Biochemist: The site on this target has a single aromatic residue, a tyrosine on a helix beside a glycine-rich loop. The target is a YbaB/EbfC family nucleoid-associated protein from Planctomycetota, or possibly one domain of it: MFDKLKAATQMAGMLKDLPKLQAKVEEVRARLAHTKVEGSSGGGAVKAVAFCDMRIDSVMLDPSVFRGLSSGSDADRAYANRLVADAVNDALTRARALMADEVGRAASDSGINLPAGLIDKFT

The starting binder is a nanobody, numbered sequentially along its chain: QVQLQESGGGLVQAGGSLRLSCTASGRTSSIKAMGWFRQAPGKEREFVATVSRRFDFTDYADSVKGRFTISRDNAKNTVYLQMNSLKPEDTAVYYCAATDSYGPFREGEIDYWGQGTQVTVSS

Structure prediction before any mutation:
């Protein structure tokens, strides 16, 4: 099998389908425009809600976090800050995964063949 | 290494109570949260309850909220699950779980599992 010829043929196919893919991405973005995804940390002590366009809607701290912070210690502050960051990152990771899954499904349903790993570049 | 040992399972009539215990041994200082999962025959293992080491955050599955209470004894590295108002649907193998991370308390995030203890609730 000639790897260079196979790669060139796939590249030509991808370039021909690129306008269709861009349209599908916009359809998915529009469909998911108000979709929220939740992430968490500390077993649920902190939760974050992200939109599928990677904006953060909200962060919610359980009352136990506020009680823990009343000690005034640097260690408790650092722990709470870590939980916030981890919850936000969990939410963003889940939102990206949802968008990638929906774009991949829409492309597959429309017969567009995407190499593994390229979906992330369009989402 | 962390080892988890459950005890307290058994047979009980509907409406009754049981108390499960789980003791951690080994490098227990790394543990950030402990809790319980259960697996009924023919079903996937599901979350039951968790308690964090810091701030004492607790959370419960909706199906057990108000009936089950998780607590811990830091000096003994032990967590307890008090199960009241038991139903036949609570019949399952109950697994102690622990994690070294500050992430969510989900099955894929669990670092250490116990061997499980059978709880059978007869009608």
């Amino acid at each position: 099998m000639f790897d260079k010829l196979k790669a060139a043929t796939q590249m030509a196919g991808m370039l021909k389908d690129l306008p269709k893919l861009q349209a599908k991405v916009e359809e998915v973005r529009a469909r998911l425009a108000h979709t929220k995804v939740e992430g968490s940390s500390g077993g649920g002590a902190v939760k974050a809600v992200a939109f599928c366009d990677m904006r953060i809607d909200s962060v919610m701290l359980d009352p136990s976090v506020f009680r823990g912070l009343s000690s005034g210690s640097d260690a408790d502050r650092a722990y709470a800050n870590r939980l916030v960051a981890d919850a936000v990152n969990d939410a963003l990771t889940r939102a990206r995964a949802l968008m990638a899954d929906e774009v991949g499904r829409a492309a597959s349903d429309s017969g567009i063949n995407l190499p593994a790993g390229l979906i992330d570049k369009f989402t | 290494q962390v080892q988890l040992q459950e005890s307290g399972g058994g047979l009980v009539q509907a409406g009754g109570s049981l108390r499960l215990s789980c003791t951690a041994s080994g490098r227990t200082s790394s543990i950030k949260a402990m809790g319980w999962f259960r697996q009924a025959p023919g079903k996937e293992r599901e979350f039951v309850a968790t308690v964090s080491r810091r701030f004492d955050f607790t959370d419960y599955a909706d199906s057990v909220k108000g009936r089950f209470t998780i607590s811990r004894d830091n000096a003994k590295n032990t967590v307890y699950l008090q199960m009241n108002s038991l139903k036949p649907e609570d019949t399952a193998v109950y697994y102690c779980a622990a994690t070294d991370s500050y992430g969510p308390f989900r099955e894929g995030e669990i670092d250490y599992w116990g061997q499980g203890t059978q709880v059978t609730v007869s009608s």

What are we working from?

Structural biologist: Structures and outcomes alike are computed, and none is measured. That tyrosine is the target's Tyr79, and its loop runs from Gly42 to Gly44. The binder meets this surface with CDR2 and CDR3.

Biochemist: What happens to binding when the binder carries Phe57Arg, in CDR2?

Structural biologist: It is predicted to deteriorate sharply. Phe57 lies against the target's Gly43, Gly44, Ala45 and Asp62, while the arginine variant cannot be placed reliably. Glycines leave backbone exposed, which probably suits a flat ring better than a flexible, charged chain, even with an aspartate nearby.

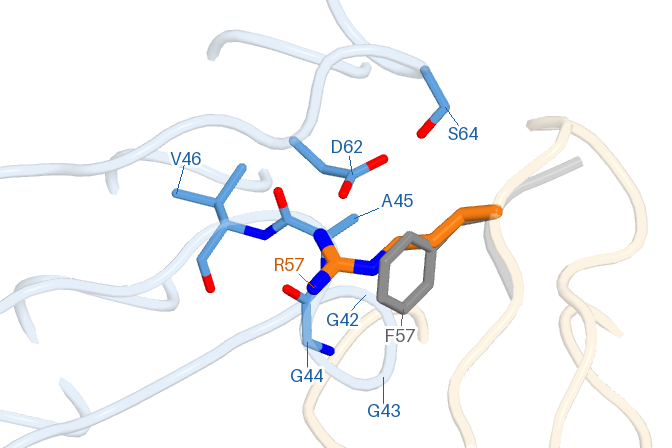
Phe57Arg laid onto the earlier pose near the target's Gly43, Gly44, Ala45 and Asp62, with the old side chain gray, the new one orange and target residues blue. Each close-up shows one of several predicted models, with close polar atoms joined by dashes; the text counts only contacts that most of the models share.

Biochemist: Weaker or stronger: the binder with Arg54Lys, also in CDR2?

Structural biologist: Neither, by prediction, so the starting design remains the current lead. Arg54 forms a salt bridge with the target's Asp76 and rests against Ala75 and Tyr79. Lysine loses Ala75 but keeps the bridge and Tyr79, so either positive side chain seems to serve.

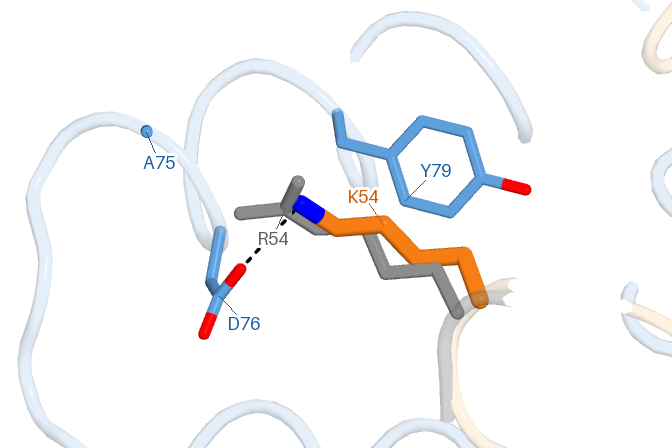
Arg54Lys beside the target's Ala75, Asp76 and Tyr79.

Biochemist: Does Arg54Leu favour binding or disfavour it?

Structural biologist: The prediction disfavours it. No dependable pose emerges, but leucine has no charge to offer the target's Asp76. Since lysine is tolerated, the missing salt bridge is the likely cost.

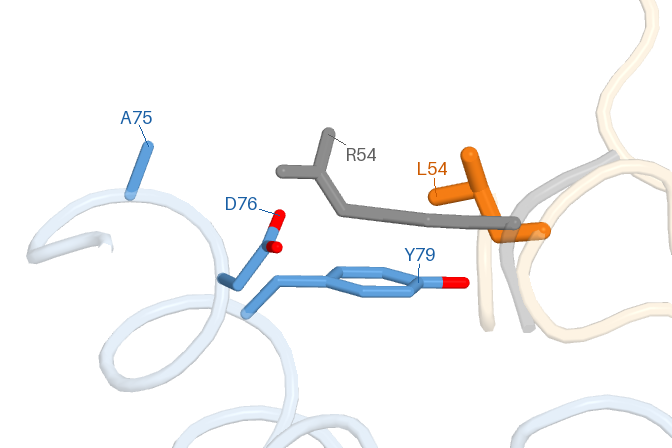
Arg54Leu with the target's Ala75, Asp76 and Tyr79.

Biochemist: Next door is Phe55Gln. Better, worse or a tie?

Structural biologist: Far worse, as computed. Phe55 nestles among the target's Val65, Gly68, Asp76 and Tyr79, a largely nonpolar helical surface. The variant's placement is uncertain, but a polar amide is presumably a poor replacement for the ring there.

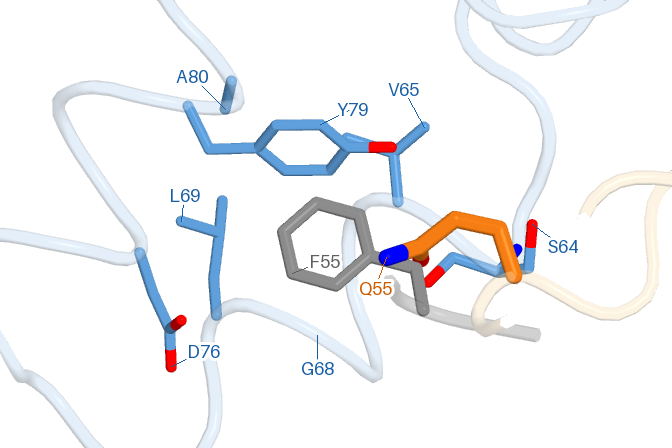
Phe55Gln among the target's Val65, Gly68, Asp76 and Tyr79.

Biochemist: In CDR3, is the Tyr102Gln variant a stronger binder than the current lead?

Structural biologist: No, it is predicted to be equivalent, and it is not kept. Tyr102 makes a backbone-to-backbone hydrogen bond with the target's Gly42 and leans on Tyr79 and Leu83. Glutamine retains these and adds a hydrogen bond to Tyr79. Elsewhere, the binder's Pro104 reaches the target's Ser40, but Arg54 leaves Ala75 and Gly103 loses its bond to Gly42. Gains and losses seem to cancel, and the ring looks dispensable.

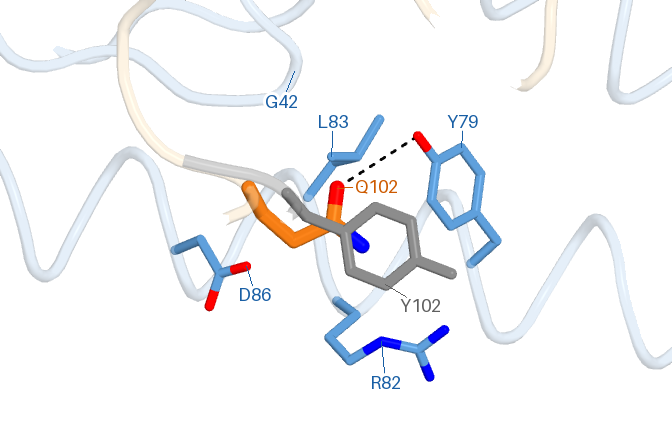
Tyr102Gln near the target's Gly42, Tyr79 and Leu83.

Biochemist: Does Gly103Ser raise, lower or preserve binding?

Structural biologist: It lowers predicted binding. The binder's Gly103 hydrogen-bonds, backbone to backbone, with the target's Gly42 and Gly43. The serine variant has no trustworthy pose, though I infer that so close an approach leaves little room for a side chain.

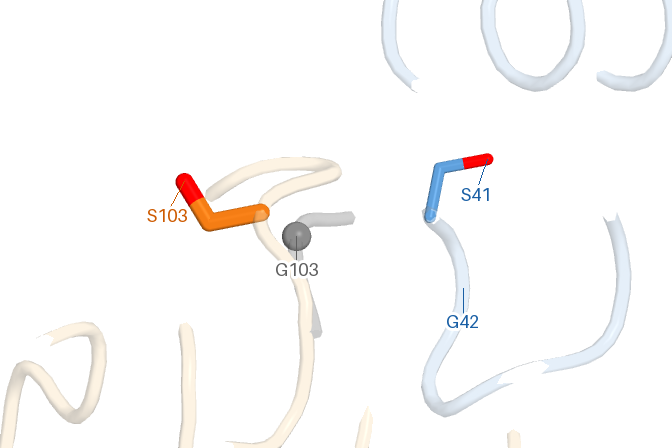
Gly103Ser next to the target's Ser41 and Gly42.

Biochemist: What does Tyr102Trp do to binding?

Structural biologist: Binding is expected to deteriorate. Tyrosine fits against the target's Tyr79 and Leu83, whereas with tryptophan the model settles on no clear arrangement. The larger ring system may be too bulky for a spot that accepts glutamine.

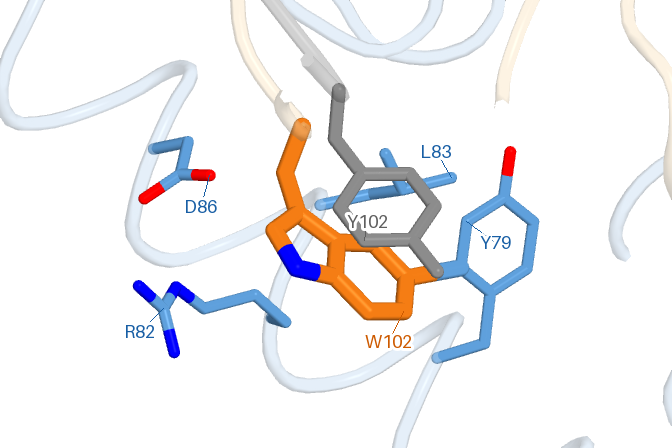
Tyr102Trp facing the target's Tyr79, Arg82, Leu83 and Asp86.

Biochemist: Is the binder weaker or stronger with Arg54Leu/Phe57Arg together?

Structural biologist: Much weaker, the prediction says. The pair removes both the charge facing the target's Asp76 and the ring lying on its glycine loop, and no reliable pose results. Each mutation is unfavourable alone, and moving the arginine along CDR2 brings no rescue.

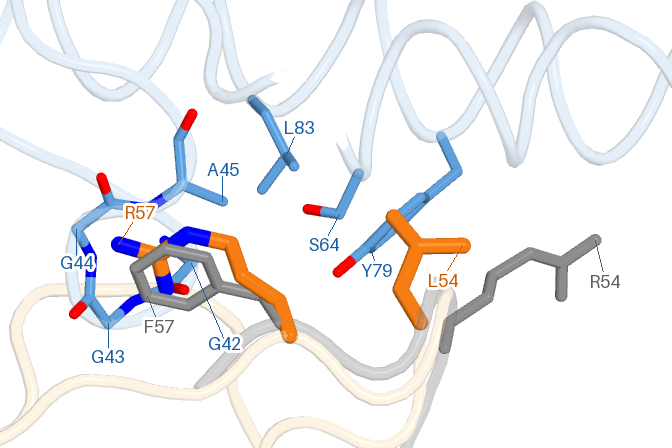
Arg54Leu/Phe57Arg laid onto the earlier pose near the target's Gly43, Gly44, Ala45 and Tyr79.

Biochemist: Is binding favoured or disfavoured by Phe55Leu/Phe57Val?

Structural biologist: Disfavoured, in the model. The binder's rings on the target's helices and loop become smaller aliphatic groups, and the docking is left in doubt. Hydrophobicity alone appears insufficient, though this step cannot divide the loss between the two positions.

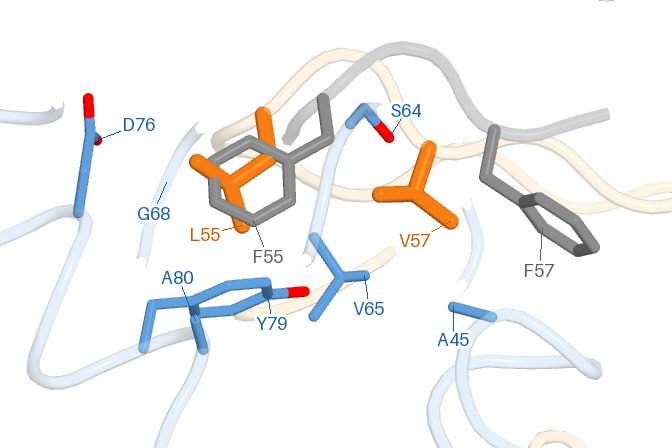
Phe55Leu/Phe57Val near the target's Ala45, Val65, Gly68, Asp76 and Tyr79.

Biochemist: How would you tag Gly103Gln: better, worse or tie?

Structural biologist: Worse, as predicted. There is no firm pose to show whether the backbone bonds to the target's Gly42 and Gly43 survive. As with serine, a side chain may crowd the loop or disturb a turn that glycine makes easily.

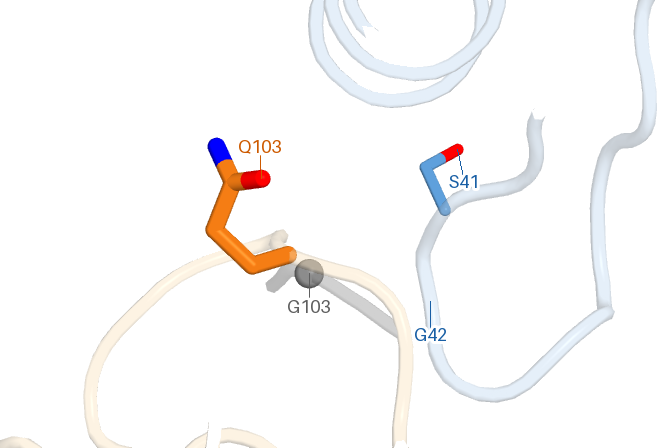
Gly103Gln beside the target's Ser41 and Gly42.

Biochemist: Does Phe57Ile make a stronger binder than the current lead?

Structural biologist: No, a weaker one by prediction, though the drop is smaller than with arginine. Its contacts cannot be read with confidence. Isoleucine is nonpolar but branched, and probably cannot cover the target's Gly43, Gly44 and Ala45 as a flat ring does.

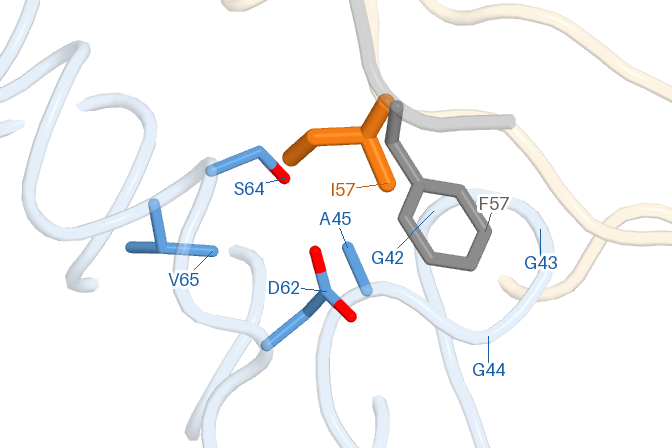
Phe57Ile by the target's Gly43, Gly44, Ala45 and Asp62.

Biochemist: And Gly103Arg: is binding raised, lowered or preserved?

Structural biologist: Computed binding is lowered, again without a convincing pose. Small, long and charged replacements all fall short, which suggests that pairing with the target's Gly42 and Gly43 depends on having no side chain here.

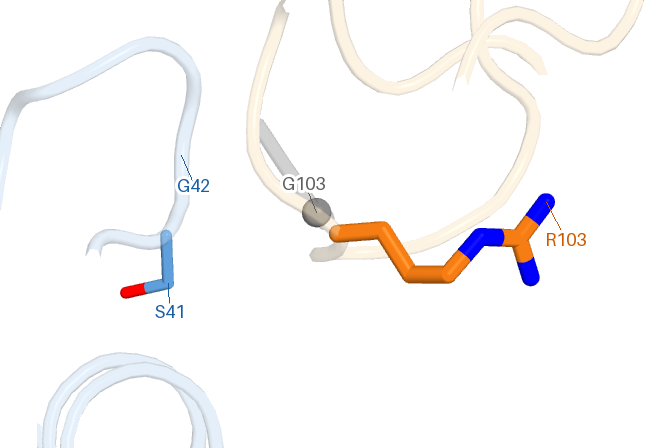
Gly103Arg alongside the target's Ser41 and Gly42.

Biochemist: What happens with Lys32Gln/Ser52Leu, in CDR1 and CDR2 respectively?

Structural biologist: Binding is predicted to improve, and this becomes the current lead. Neither original residue has a steady contact with the target. Now Leu52 rests on the target's Gly42, Gln32 just grazes Tyr79, and the binder's Phe55 also reaches Leu83. The added nonpolar contact may help, but neither mutation appears alone, so I cannot credit either.

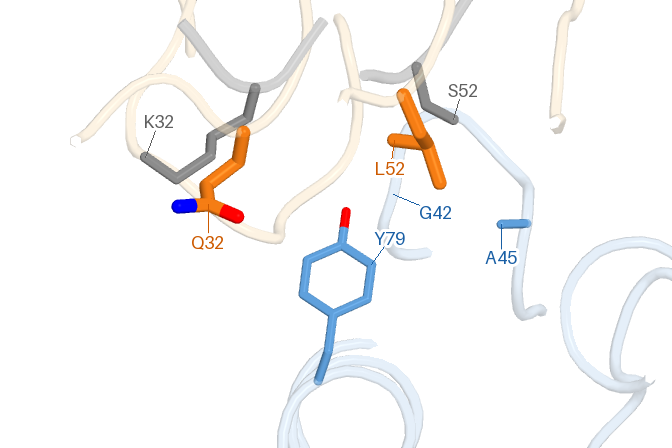
Lys32Gln/Ser52Leu near the target's Gly42, Ala45 and Tyr79.

Biochemist: On that background, is Arg53Phe in CDR2 weaker or stronger?

Structural biologist: Stronger, as modelled, and it is carried forward. Neither side chain at this position touches the target steadily, so direct contacts do not explain it. The binder's Gln32 now sits against the target's Tyr79 and hydrogen-bonds to it. Arg54 trades its packing on Ala75 for a hydrogen bond to that residue's backbone, and Phe57 loses Gly43. The effect may be indirect, through how the binder's loops sit.

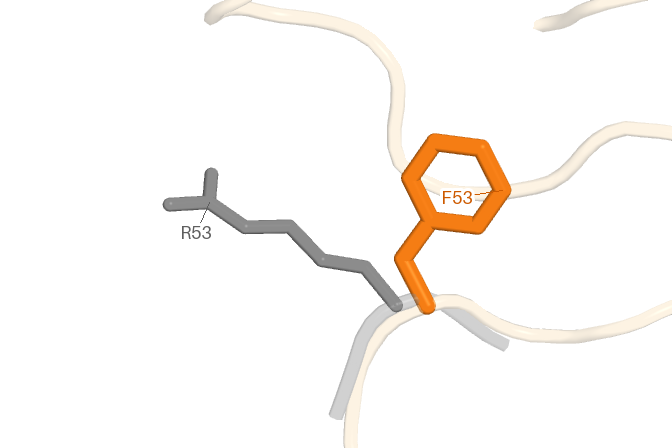
Arg53Phe, with no target residue close enough to be drawn.

Biochemist: Does adding Tyr102Val favour binding or disfavour it?

Structural biologist: The prediction favours it, so it joins the current lead. By this step Tyr102 contacts the target's Tyr79, Arg82 and Leu83. Valine keeps those and the backbone bond to Gly42, and also meets Asp86. A compact side chain may sit more snugly against the helix. That fits tryptophan's loss and glutamine's tie, although both come from the starting background.

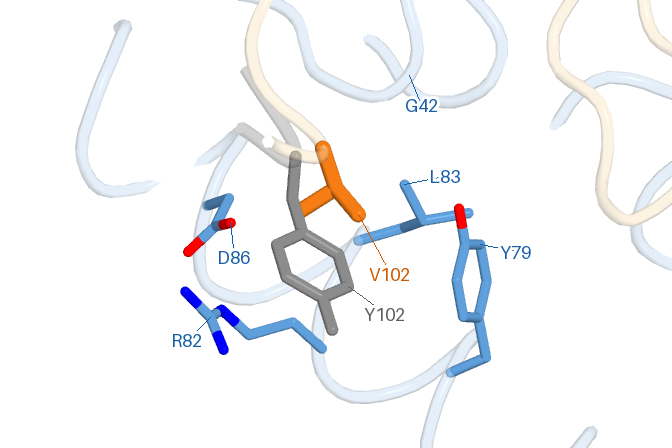
Tyr102Val with the target's Gly42, Tyr79, Arg82, Leu83 and Asp86.

Biochemist: Which design comes out best overall?

Structural biologist: The one with Lys32Gln/Ser52Leu/Arg53Phe/Tyr102Val. Its predicted binding is far better than the start's, with moderate confidence in the interface. Its sequence is: QVQLQESGGGLVQAGGSLRLSCTASGRTSSIQAMGWFRQAPGKEREFVATVLFRFDFTDYADSVKGRFTISRDNAKNTVYLQMNSLKPEDTAVYYCAATDSVGPFREGEIDYWGQGTQVTVSS

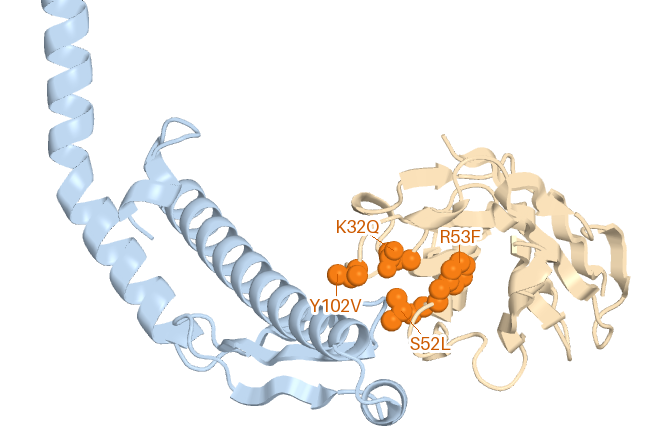
The whole final complex, with the target pale blue, the binder pale orange and the side chains that differ from the start as orange spheres.

Biochemist: So what does this target want from a binder?

Structural biologist: The predictions favour phenylalanine at binder position 55, against the target's helices around Val65, Tyr79 and Leu83, and another at 57, over Gly44 and Ala45. They favour a positive charge at 54 for the target's Asp76, glycine at 103 for backbone pairing with Gly42 and Gly43, and a compact residue such as valine at 102. The binder's Gln32 and Leu52 are favoured as a pair, and Phe53 apparently acts indirectly. Its Arg106 forms a salt bridge with the target's Asp90 while lying near the like-charged Arg94, but that position is untested.

They argue against replacing the rings at 55 and 57 with polar or aliphatic groups, dropping the charge at 54, enlarging 102 to tryptophan, or putting a side chain on 103.